The target is GOQ20_00600, a nucleoid-associated protein from Mycoplasmopsis. The binding site runs along the helix near its N-terminus and takes in a helical stretch near the C-terminus, along with the loops at both ends of the chain.

Target sequence: MFSPNMLKQMKKMQKELEEKQAAFEEKEFSAEKYGVKVVVSGAFEVKSVTIDPELLEDGDVESLQDVFYVVLNEVLQNIKDEQAELTPQMPSGMPF

The starting binder is a 65-residue, three-helix minibinder: MSAIKEAIIKIVVKLRLGATDELSPEVEEKLGRLMKALGDESSSDRRIVRAFREFVEAIEKDAER

Predicted starting complex, target first:
């Protein structure tokens, strides 16, 4: 059995957690190196990939793949790092 | 472990330590699902937050009866 004040505090925290997660999922993260740019949302949805056409002139597929690998992993790691630090706002008067 | 997961775990532990009354079947079901999500190392924060919402909603429904 939960007190009315405890239920009120739990509902407030639940709303805060959902708002913070939803806002994070809409946030966009990007990285760009050597003419390759990738944009990914906090929900891990790829929003864009941009490749400078000059990178295609040499036909060096391996170098392009290496750059894309680095840029993509950098973006994904940044998302993971910020998500791990996402902290809810805790009411100071929590009855627990 | 994420900060969201840690916060929810602390709440669940405090509730368990303070609980003296029998929980309704719906509240017990949602608590069980939340505990499963918390114990699964592959759980996303999104899954955990949703399970917490369902738990809180079950408590609210029970209190409105």
């Amino acid at each position: 059995m939960f007190s009315p004040n405890m239920l009120k505090q739990m509902k407030k925290m639940q709303k805060e957690l959902e708002e913070k997660q939803a806002a994070f999922e809409e946030k966009e993260f990007s990285a760009e190196k050597y003419g390759v740019k990738v944009v990914v949302s906090g929900a891990f949805e790829v929003k864009s990939v941009t490749i400078d056409p000059e990178l295609l002139e040499d036909g060096d597929v391996e170098s392009l793949q290496d750059v894309f690998y680095v840029v993509l992993n950098e973006v994904l790691q940044n998302i993971k790092d910020e998500q791990a630090e996402l902290t809810p706002q805790m009411p100071s008067g929590m009855p627990f | 472990m994420s900060a969201i997961k840690e916060a929810i775990i602390k709440i669940v532990v405090k509730l368990r330590l303070g609980a003296t009354d029998e929980l309704s079947p719906e509240v017990e079901e949602k608590l069980g699902r939340l505990m499963k999500a918390l114990g699964d190392e592959s759980s996303s924060d999104r899954r955990i937050v949703r399970a917490f919402r369902e738990f809180v909603e079950a408590i609210e429904k029970d209190a409105e009866r």

All structures and binding effects here are inferred by computation, and none is measured. Each round mutates the best binder so far, called the template, and is compared with it.

## Round 1

Q: Binder D21 grazes target M1, L23 rests on target F2, and I59 lies against target F2, L7 and M10. What do D21E, L23F and I59L do together?

A: The calculation is indifferent, and the template stays. E21 reaches target M1, while F23 and L59 keep their predecessors' partners. These swaps conserve charge or hydrophobicity, which probably explains the tie.

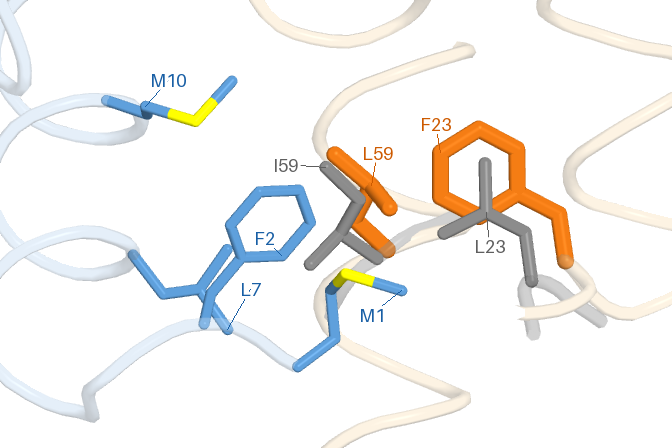
Binder I59L and L23F near target M1, F2, L7 and M10, with old side chains gray, new ones orange and target residues blue. Only one of the repeated predictions is pictured each time, with dashes for its possible hydrogen bonds; a bond that most other predictions lack is treated as absent in the text.

## Round 2

Q: Binder K14 leans on target F96, and D21 has only its faint contact with target M1. How does K14V with D21Y fare?

A: The pair is predicted to be harmless but is not kept. V14 meets target M94, P95 and F96, while Y21 finds no lasting partner. Extra packing on this terminal loop may be worth little if the loop is mobile.

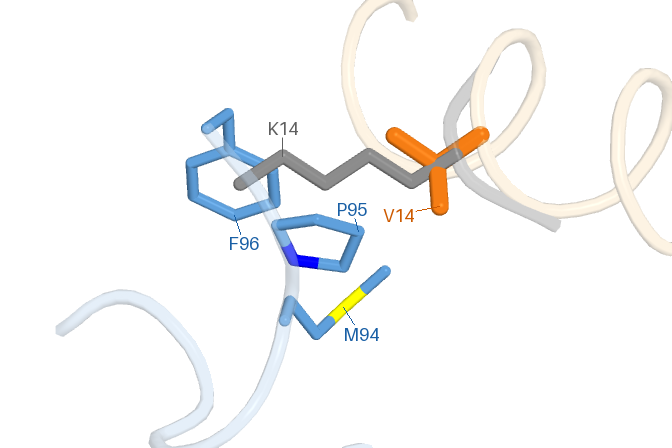
Binder K14V beside target M94, P95 and F96.

## Round 3

Q: Binder A7 touches target P88, K14 touches target F96, and F55 touches target M10. What follows from A7L, K14A and F55I?

A: The prediction hardly moves, so the template stands. L7 of the binder spreads across target M13, P88, M90 and F96, but A14 barely reaches the target and I55 loses steady contact. Gains and losses may cancel.

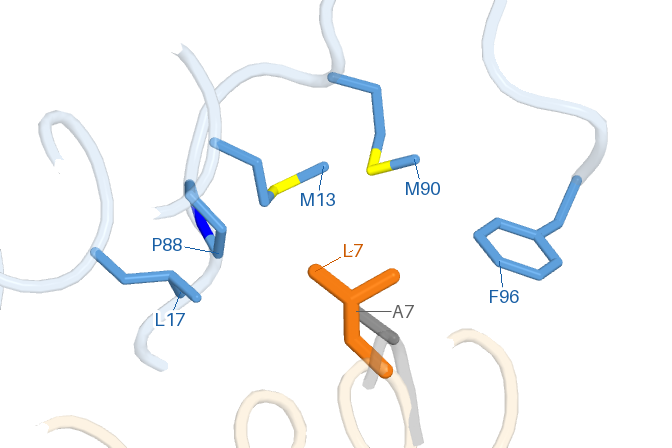
Binder A7L with target M13, L17, P88, M90 and F96.

## Round 4

Q: Binder K14 rests on target F96, while D45, in helix 3, only brushes target Q21 and Q83. What is the effect of K14R with D45N?

A: The calculation favors the pair, and both mutations enter the template. R14 packs against target P95. N45 hydrogen-bonds to target Q21 and the backbone of Q83, and also packs against Q83. An amide can donate hydrogen bonds where a carboxylate cannot, a plausible advantage here, though neither mutation is tested alone.

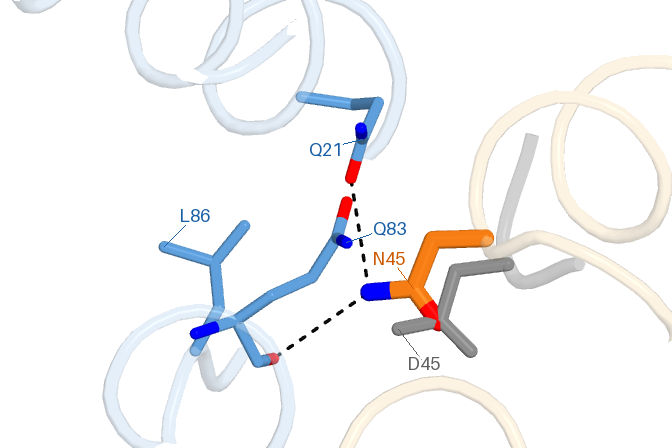
Binder D45N with target Q21, Q83 and L86.

## Round 5

Q: In this template, binder A7 lightly touches target M13 and P88, R46 lightly touches target Q21 and E25, and V49 sits on target L17 and E18. What about A7S, R46F and V49F?

A: The set is strongly disfavored by the calculation and dropped. No reliable bound arrangement emerges, so there are no new contacts to inspect. Two aromatic rings might crowd the site, and a positive charge near target E25 is gone, but the cause cannot be isolated.

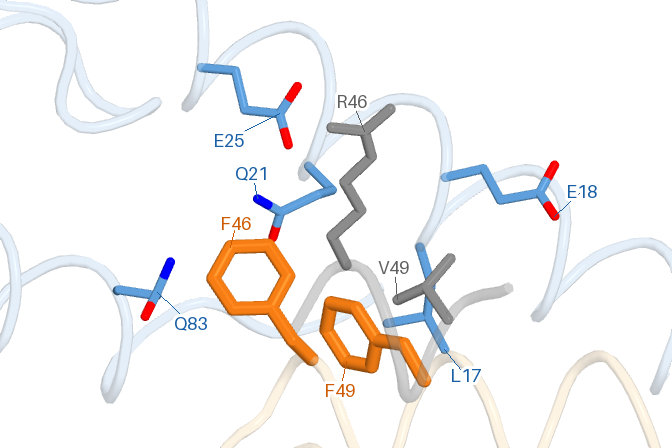
Binder R46F and V49F near target L17, E18, Q21, E25 and Q83.

## Round 6

Q: Binder A3 shares a backbone hydrogen bond with target A84 and packs against target T87. What does A3K do?

A: It is predicted to be helpful and joins the template. K3 keeps both contacts and adds packing against target E85, while binder A7 settles onto target P88. The longer side chain probably covers more surface. Its charge may also suit the glutamate, although no salt bridge appears.

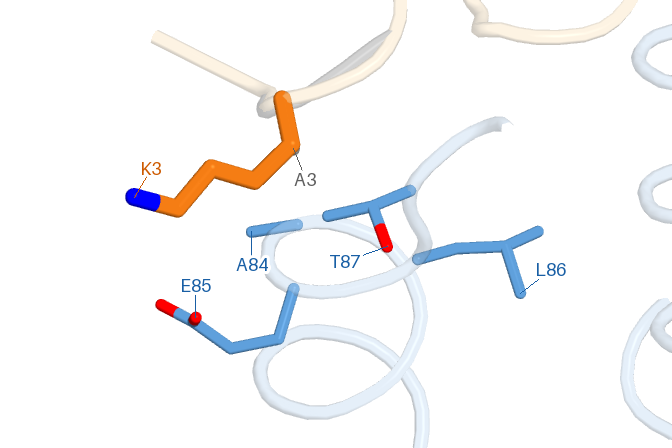
Binder A3K with target A84, E85, L86 and T87.

## Round 7

Q: Binder K3 contacts target A84, E85 and T87, and I8 packs against target L17. How do K3V and I8T compare with the template?

A: They are predicted to be very harmful and are discarded. V3 retains all the lysine's contacts, whereas T8 no longer holds onto the target. A smaller, polar residue facing a leucine is the likelier culprit, though losing the lysine's charge could contribute.

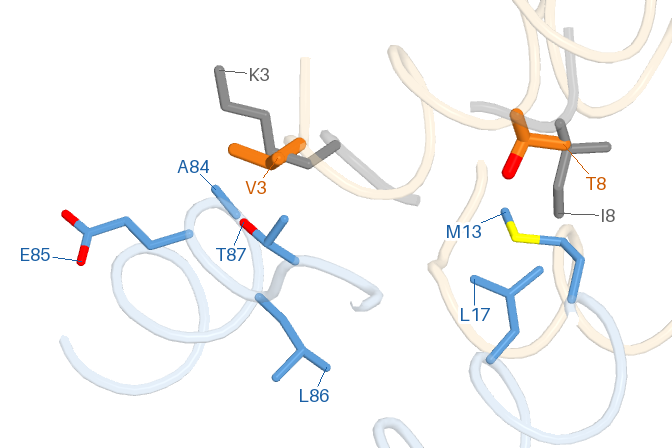
Binder K3V and I8T with target M13, L17, A84, E85, L86 and T87.

## Round 8

Q: Binder S2 touches target A84, while R53 packs against target Q14 and forms a salt bridge with target E18. What happens with S2T and R53E?

A: The pair is favored by the calculation and carried forward. T2 stays on target A84, and E53 stays on target Q14 despite lying near the like charge of E18. Binder R46 now bridges to E18, N45 hydrogen-bonds to target Q83, and F52 gains target M13. These shifts may outweigh the repulsion, but the two mutations' shares are unknown.

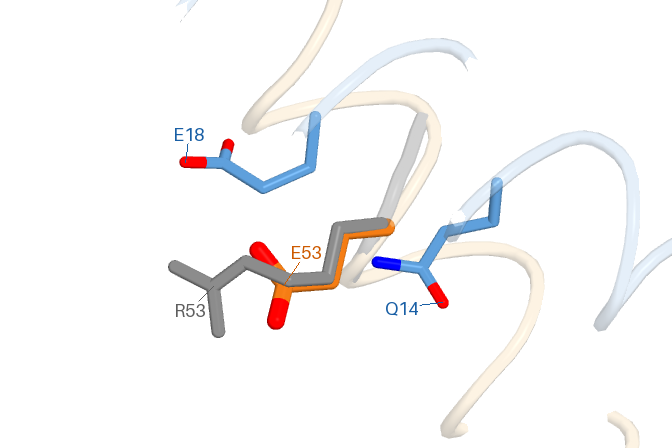
Binder R53E beside target Q14 and E18.

## Round 9

Q: Binder V49 packs against target L17 and E18. What does V49I, which adds one carbon, do?

A: It is predicted to be harmful, and valine stays. I49 keeps target L17 but trades E18 for Q21, and binder N45 loses its hydrogen bond to target Q83. The extra bulk may nudge helix 3 out of a close fit.

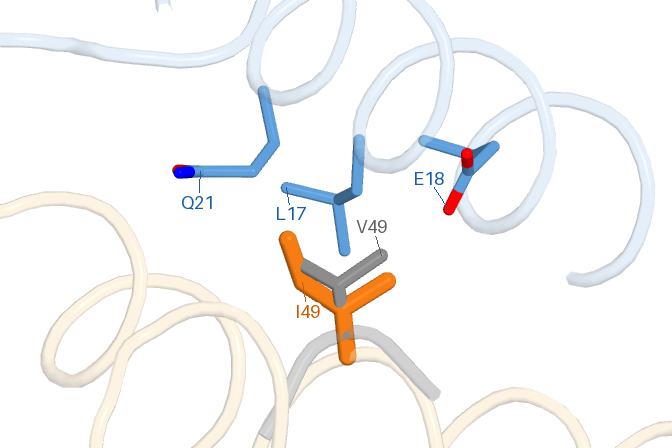
Binder V49I with target L17, E18 and Q21.

## Round 10

Q: Binder I59 lies against target F2, L7 and M10, while R65 has no regular target partner. What comes of I59G with R65Q?

A: The calculation sees little difference, leaving the template as it is. G59 only skims target F2 and L7, and Q65 remains unengaged. Binder F55 picks up target F2, perhaps making up for the missing isoleucine.

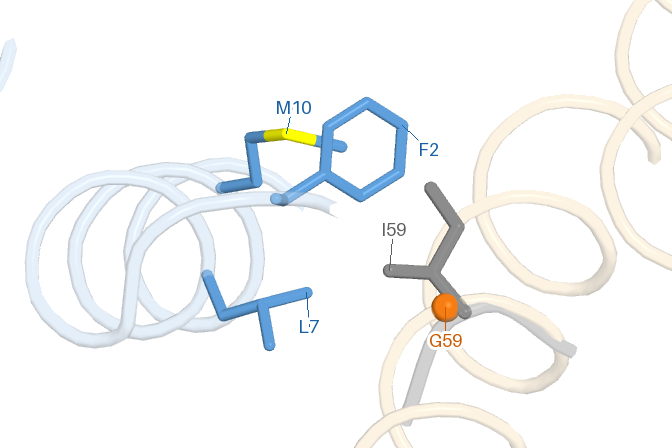
Binder I59G near target F2, L7 and M10.

## Round 11

Q: Binder V49 still sits on target L17 and E18. What is the result of V49A?

A: The calculation strongly disfavors it, and it is not kept. The complex can no longer be modelled with confidence. Alanine probably leaves a gap over target L17. Taken with round 9, this suggests a space closely matched to valine.

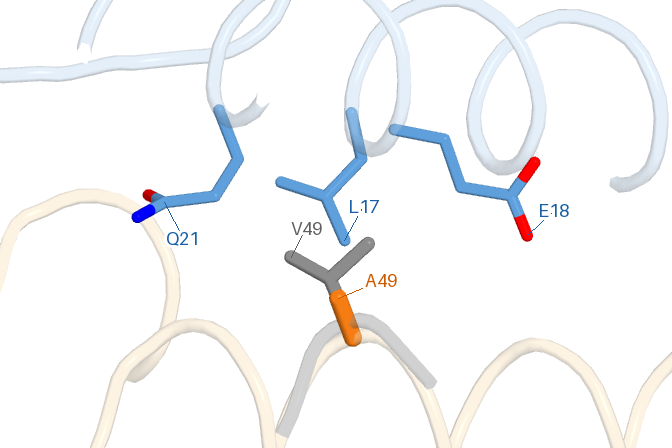
Binder V49A with target L17, E18 and Q21.

## Round 12

Q: Binder N45 hydrogen-bonds to and packs against target Q83, and I59 covers target F2, L7 and M10. How do N45H and I59Y fare?

A: Together they are predicted to be very harmful, so the template is unchanged. No trustworthy binding geometry is found. Histidine may disrupt the amide's hydrogen bonding, or tyrosine may be too bulky for its site, and this round cannot tell which.

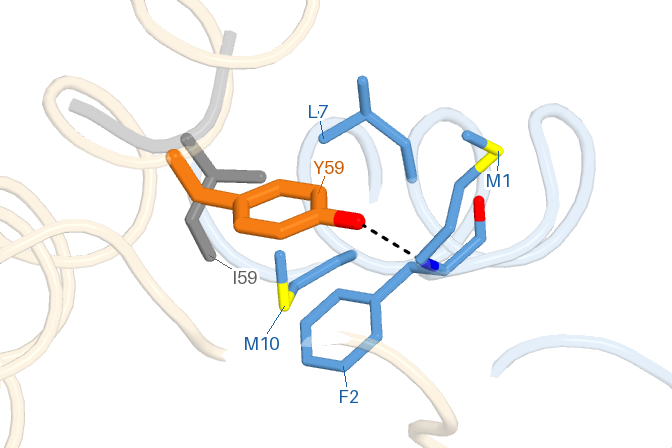
Binder I59Y near target M1, F2, L7 and M10.

## Round 13

Q: Binder I59 packs against target F2, L7 and M10. What does I59G do alone?

A: It is predicted to be harmless, without displacing the template. G59 has little contact left, but binder V27 and F55 both take up target F2. Neighbors seem able to cover that ring, making the isoleucine dispensable.

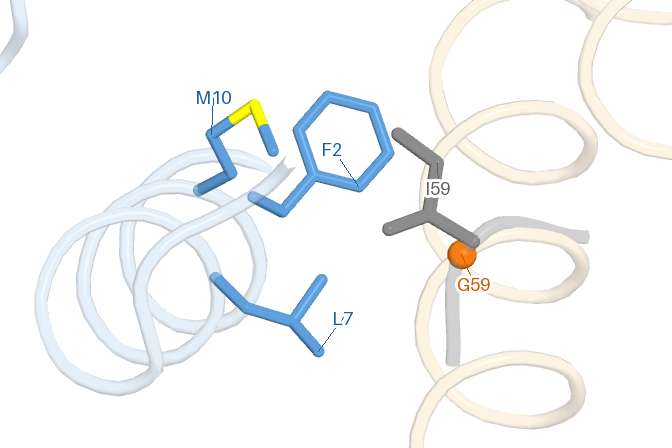
Binder I59G with target F2, L7 and M10.

## Round 14

Q: Binder A63, late in helix 3, barely reaches target L7. What is the effect of A63L?

A: The mutation is neutral in the calculation and is left out. L63 packs against target F2 and L7, while binder N45 loses its hydrogen bond to target Q83. More hydrophobic contact at this edge apparently brings no net gain.

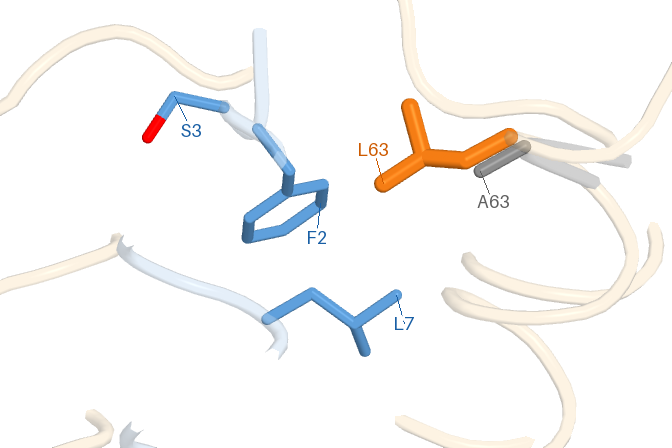
Binder A63L near target F2, S3 and L7.

## Round 15

Q: Binder R46 forms salt bridges with target E18 and E25, V49 touches target L17 and E18, and I59 touches target F2, L7 and M10. What do R46H, V49A and I59L do?

A: This combination is heavily disfavored by the calculation and set aside. It yields no dependable model of the complex. V49A did the same alone and could account for the result, so any cost of losing the arginine is hidden.

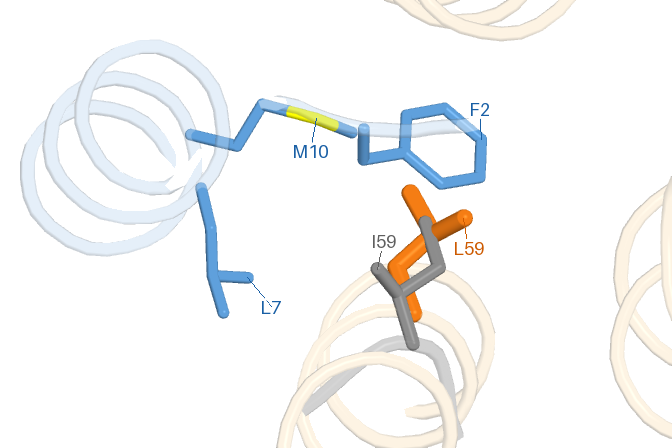
Binder I59L, with the variant overlaid on the earlier design's pose, near target F2, L7 and M10.

## Round 16

Q: Binder I11 packs against target M13 and F96, F55 against target M10, and I59 against target F2, L7 and M10. What follows from I11M, F55L and I59G?

A: The trio is predicted to be helpful and becomes the template. M11 lies along target Q9, M10 and M13, L55 touches target F2 and M10, and G59 makes only glancing contact. Binder R14 leaves target F96 to pack on M6 and hydrogen-bond to Q9, while binder V27 meets target F2.

Flexible methionine may fit the target's helix better than branched isoleucine. I59G was neutral alone, so the gain probably involves M11, L55 or their interplay with the glycine.

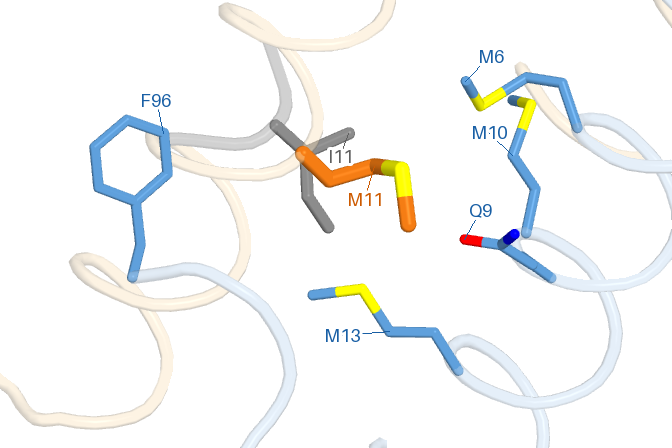
Binder I11M with target M6, Q9, M10, M13 and F96.

## Round 17

Q: Binder V27, in helix 2, now packs against target F2. What does V27S do?

A: It is predicted to be harmless, though the template keeps valine. S27 makes no persistent target contact, and binder D62 lets go of target M1. Other binder residues, including L15, L23 and L55, probably cover target F2 well enough.

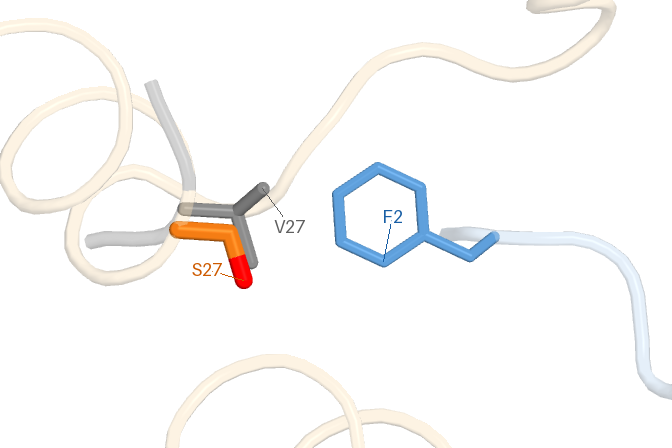
Binder V27S beside target F2.

## Round 18

Q: Binder E22 shares a backbone hydrogen bond with target M1, E53 touches target Q14 near the like-charged E18, and A63 grazes target M1 and L7. How do E22T, E53K and A63L fare?

A: The calculation strongly disfavors them, and none is adopted. T22 keeps the backbone bond, K53 forms a salt bridge with target E18, and L63 packs against target P4 and L7. However, binder R46 loses its bridge to E18, M11 loses target Q9, and D62 loses target M1. K53 may compete with R46, but the contacts do not clearly explain so large a drop.

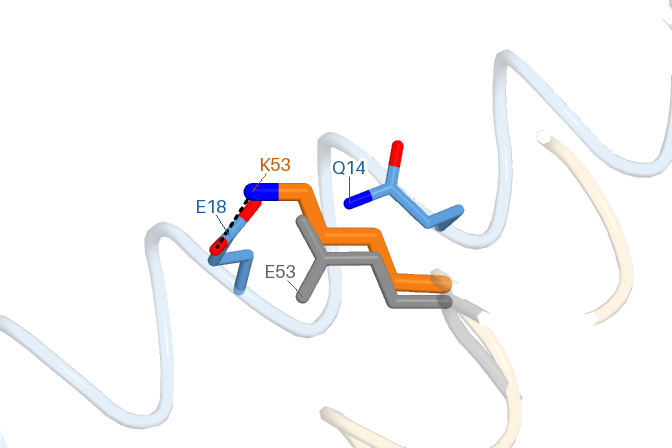
Binder E53K beside target Q14 and E18.

## What this target wants

The best design is the template from round 16, carrying S2T, A3K, I11M, K14R, D45N, R53E, F55L and I59G. Its interface is modelled with confidence, and the calculation favors it far above the starting binder.

Final sequence: MTKIKEAIIKMVVRLRLGATDELSPEVEEKLGRLMKALGDESSSNRRIVRAFEELVEAGEKDAER

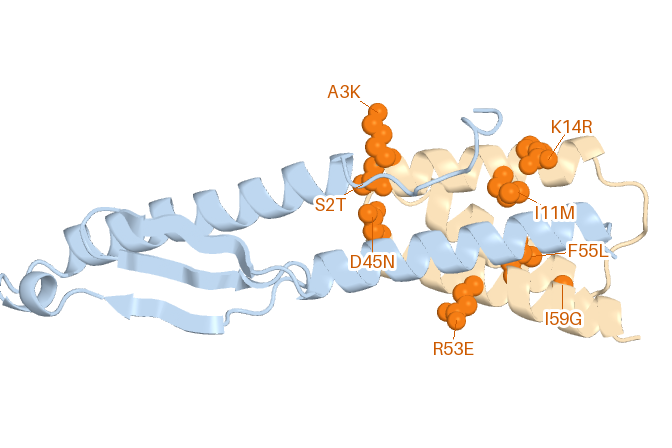
The whole final complex, with the target pale blue, the binder pale orange and side chains that differ from the start as orange spheres.

The predictions favor a hydrophobic binder face over target F2, M6, M10, M13 and L17. Binder I4, I8, V49 and F52 surround target L17, while M11, L15, L55 and V56 join F52 on target M10. Position 49 has the clearest preference, with valine favored over both isoleucine and alanine. Position 8 probably needs to stay hydrophobic.

Around this core, the predictions favor lysine over alanine at binder position 3, beside target E85. With less certainty, they support an amide at 45 for target Q21 and Q83, arginine at 14 for target Q9, and arginine at 46 for target E18 and E25. Both designs that gain ground or lose it through a charge reversal at 53 carry other mutations, but the one with glutamate there is the one favored.

Binder positions 27 and 59 tolerate smaller side chains, and extra packing from position 63 or against the target's C-terminal loop shows no predicted benefit. The calculations argue against resizing V49, and suggest caution with a polar residue at 8, new rings at 45, 46 or 59, and a positive charge at 53 chosen only for its salt bridge.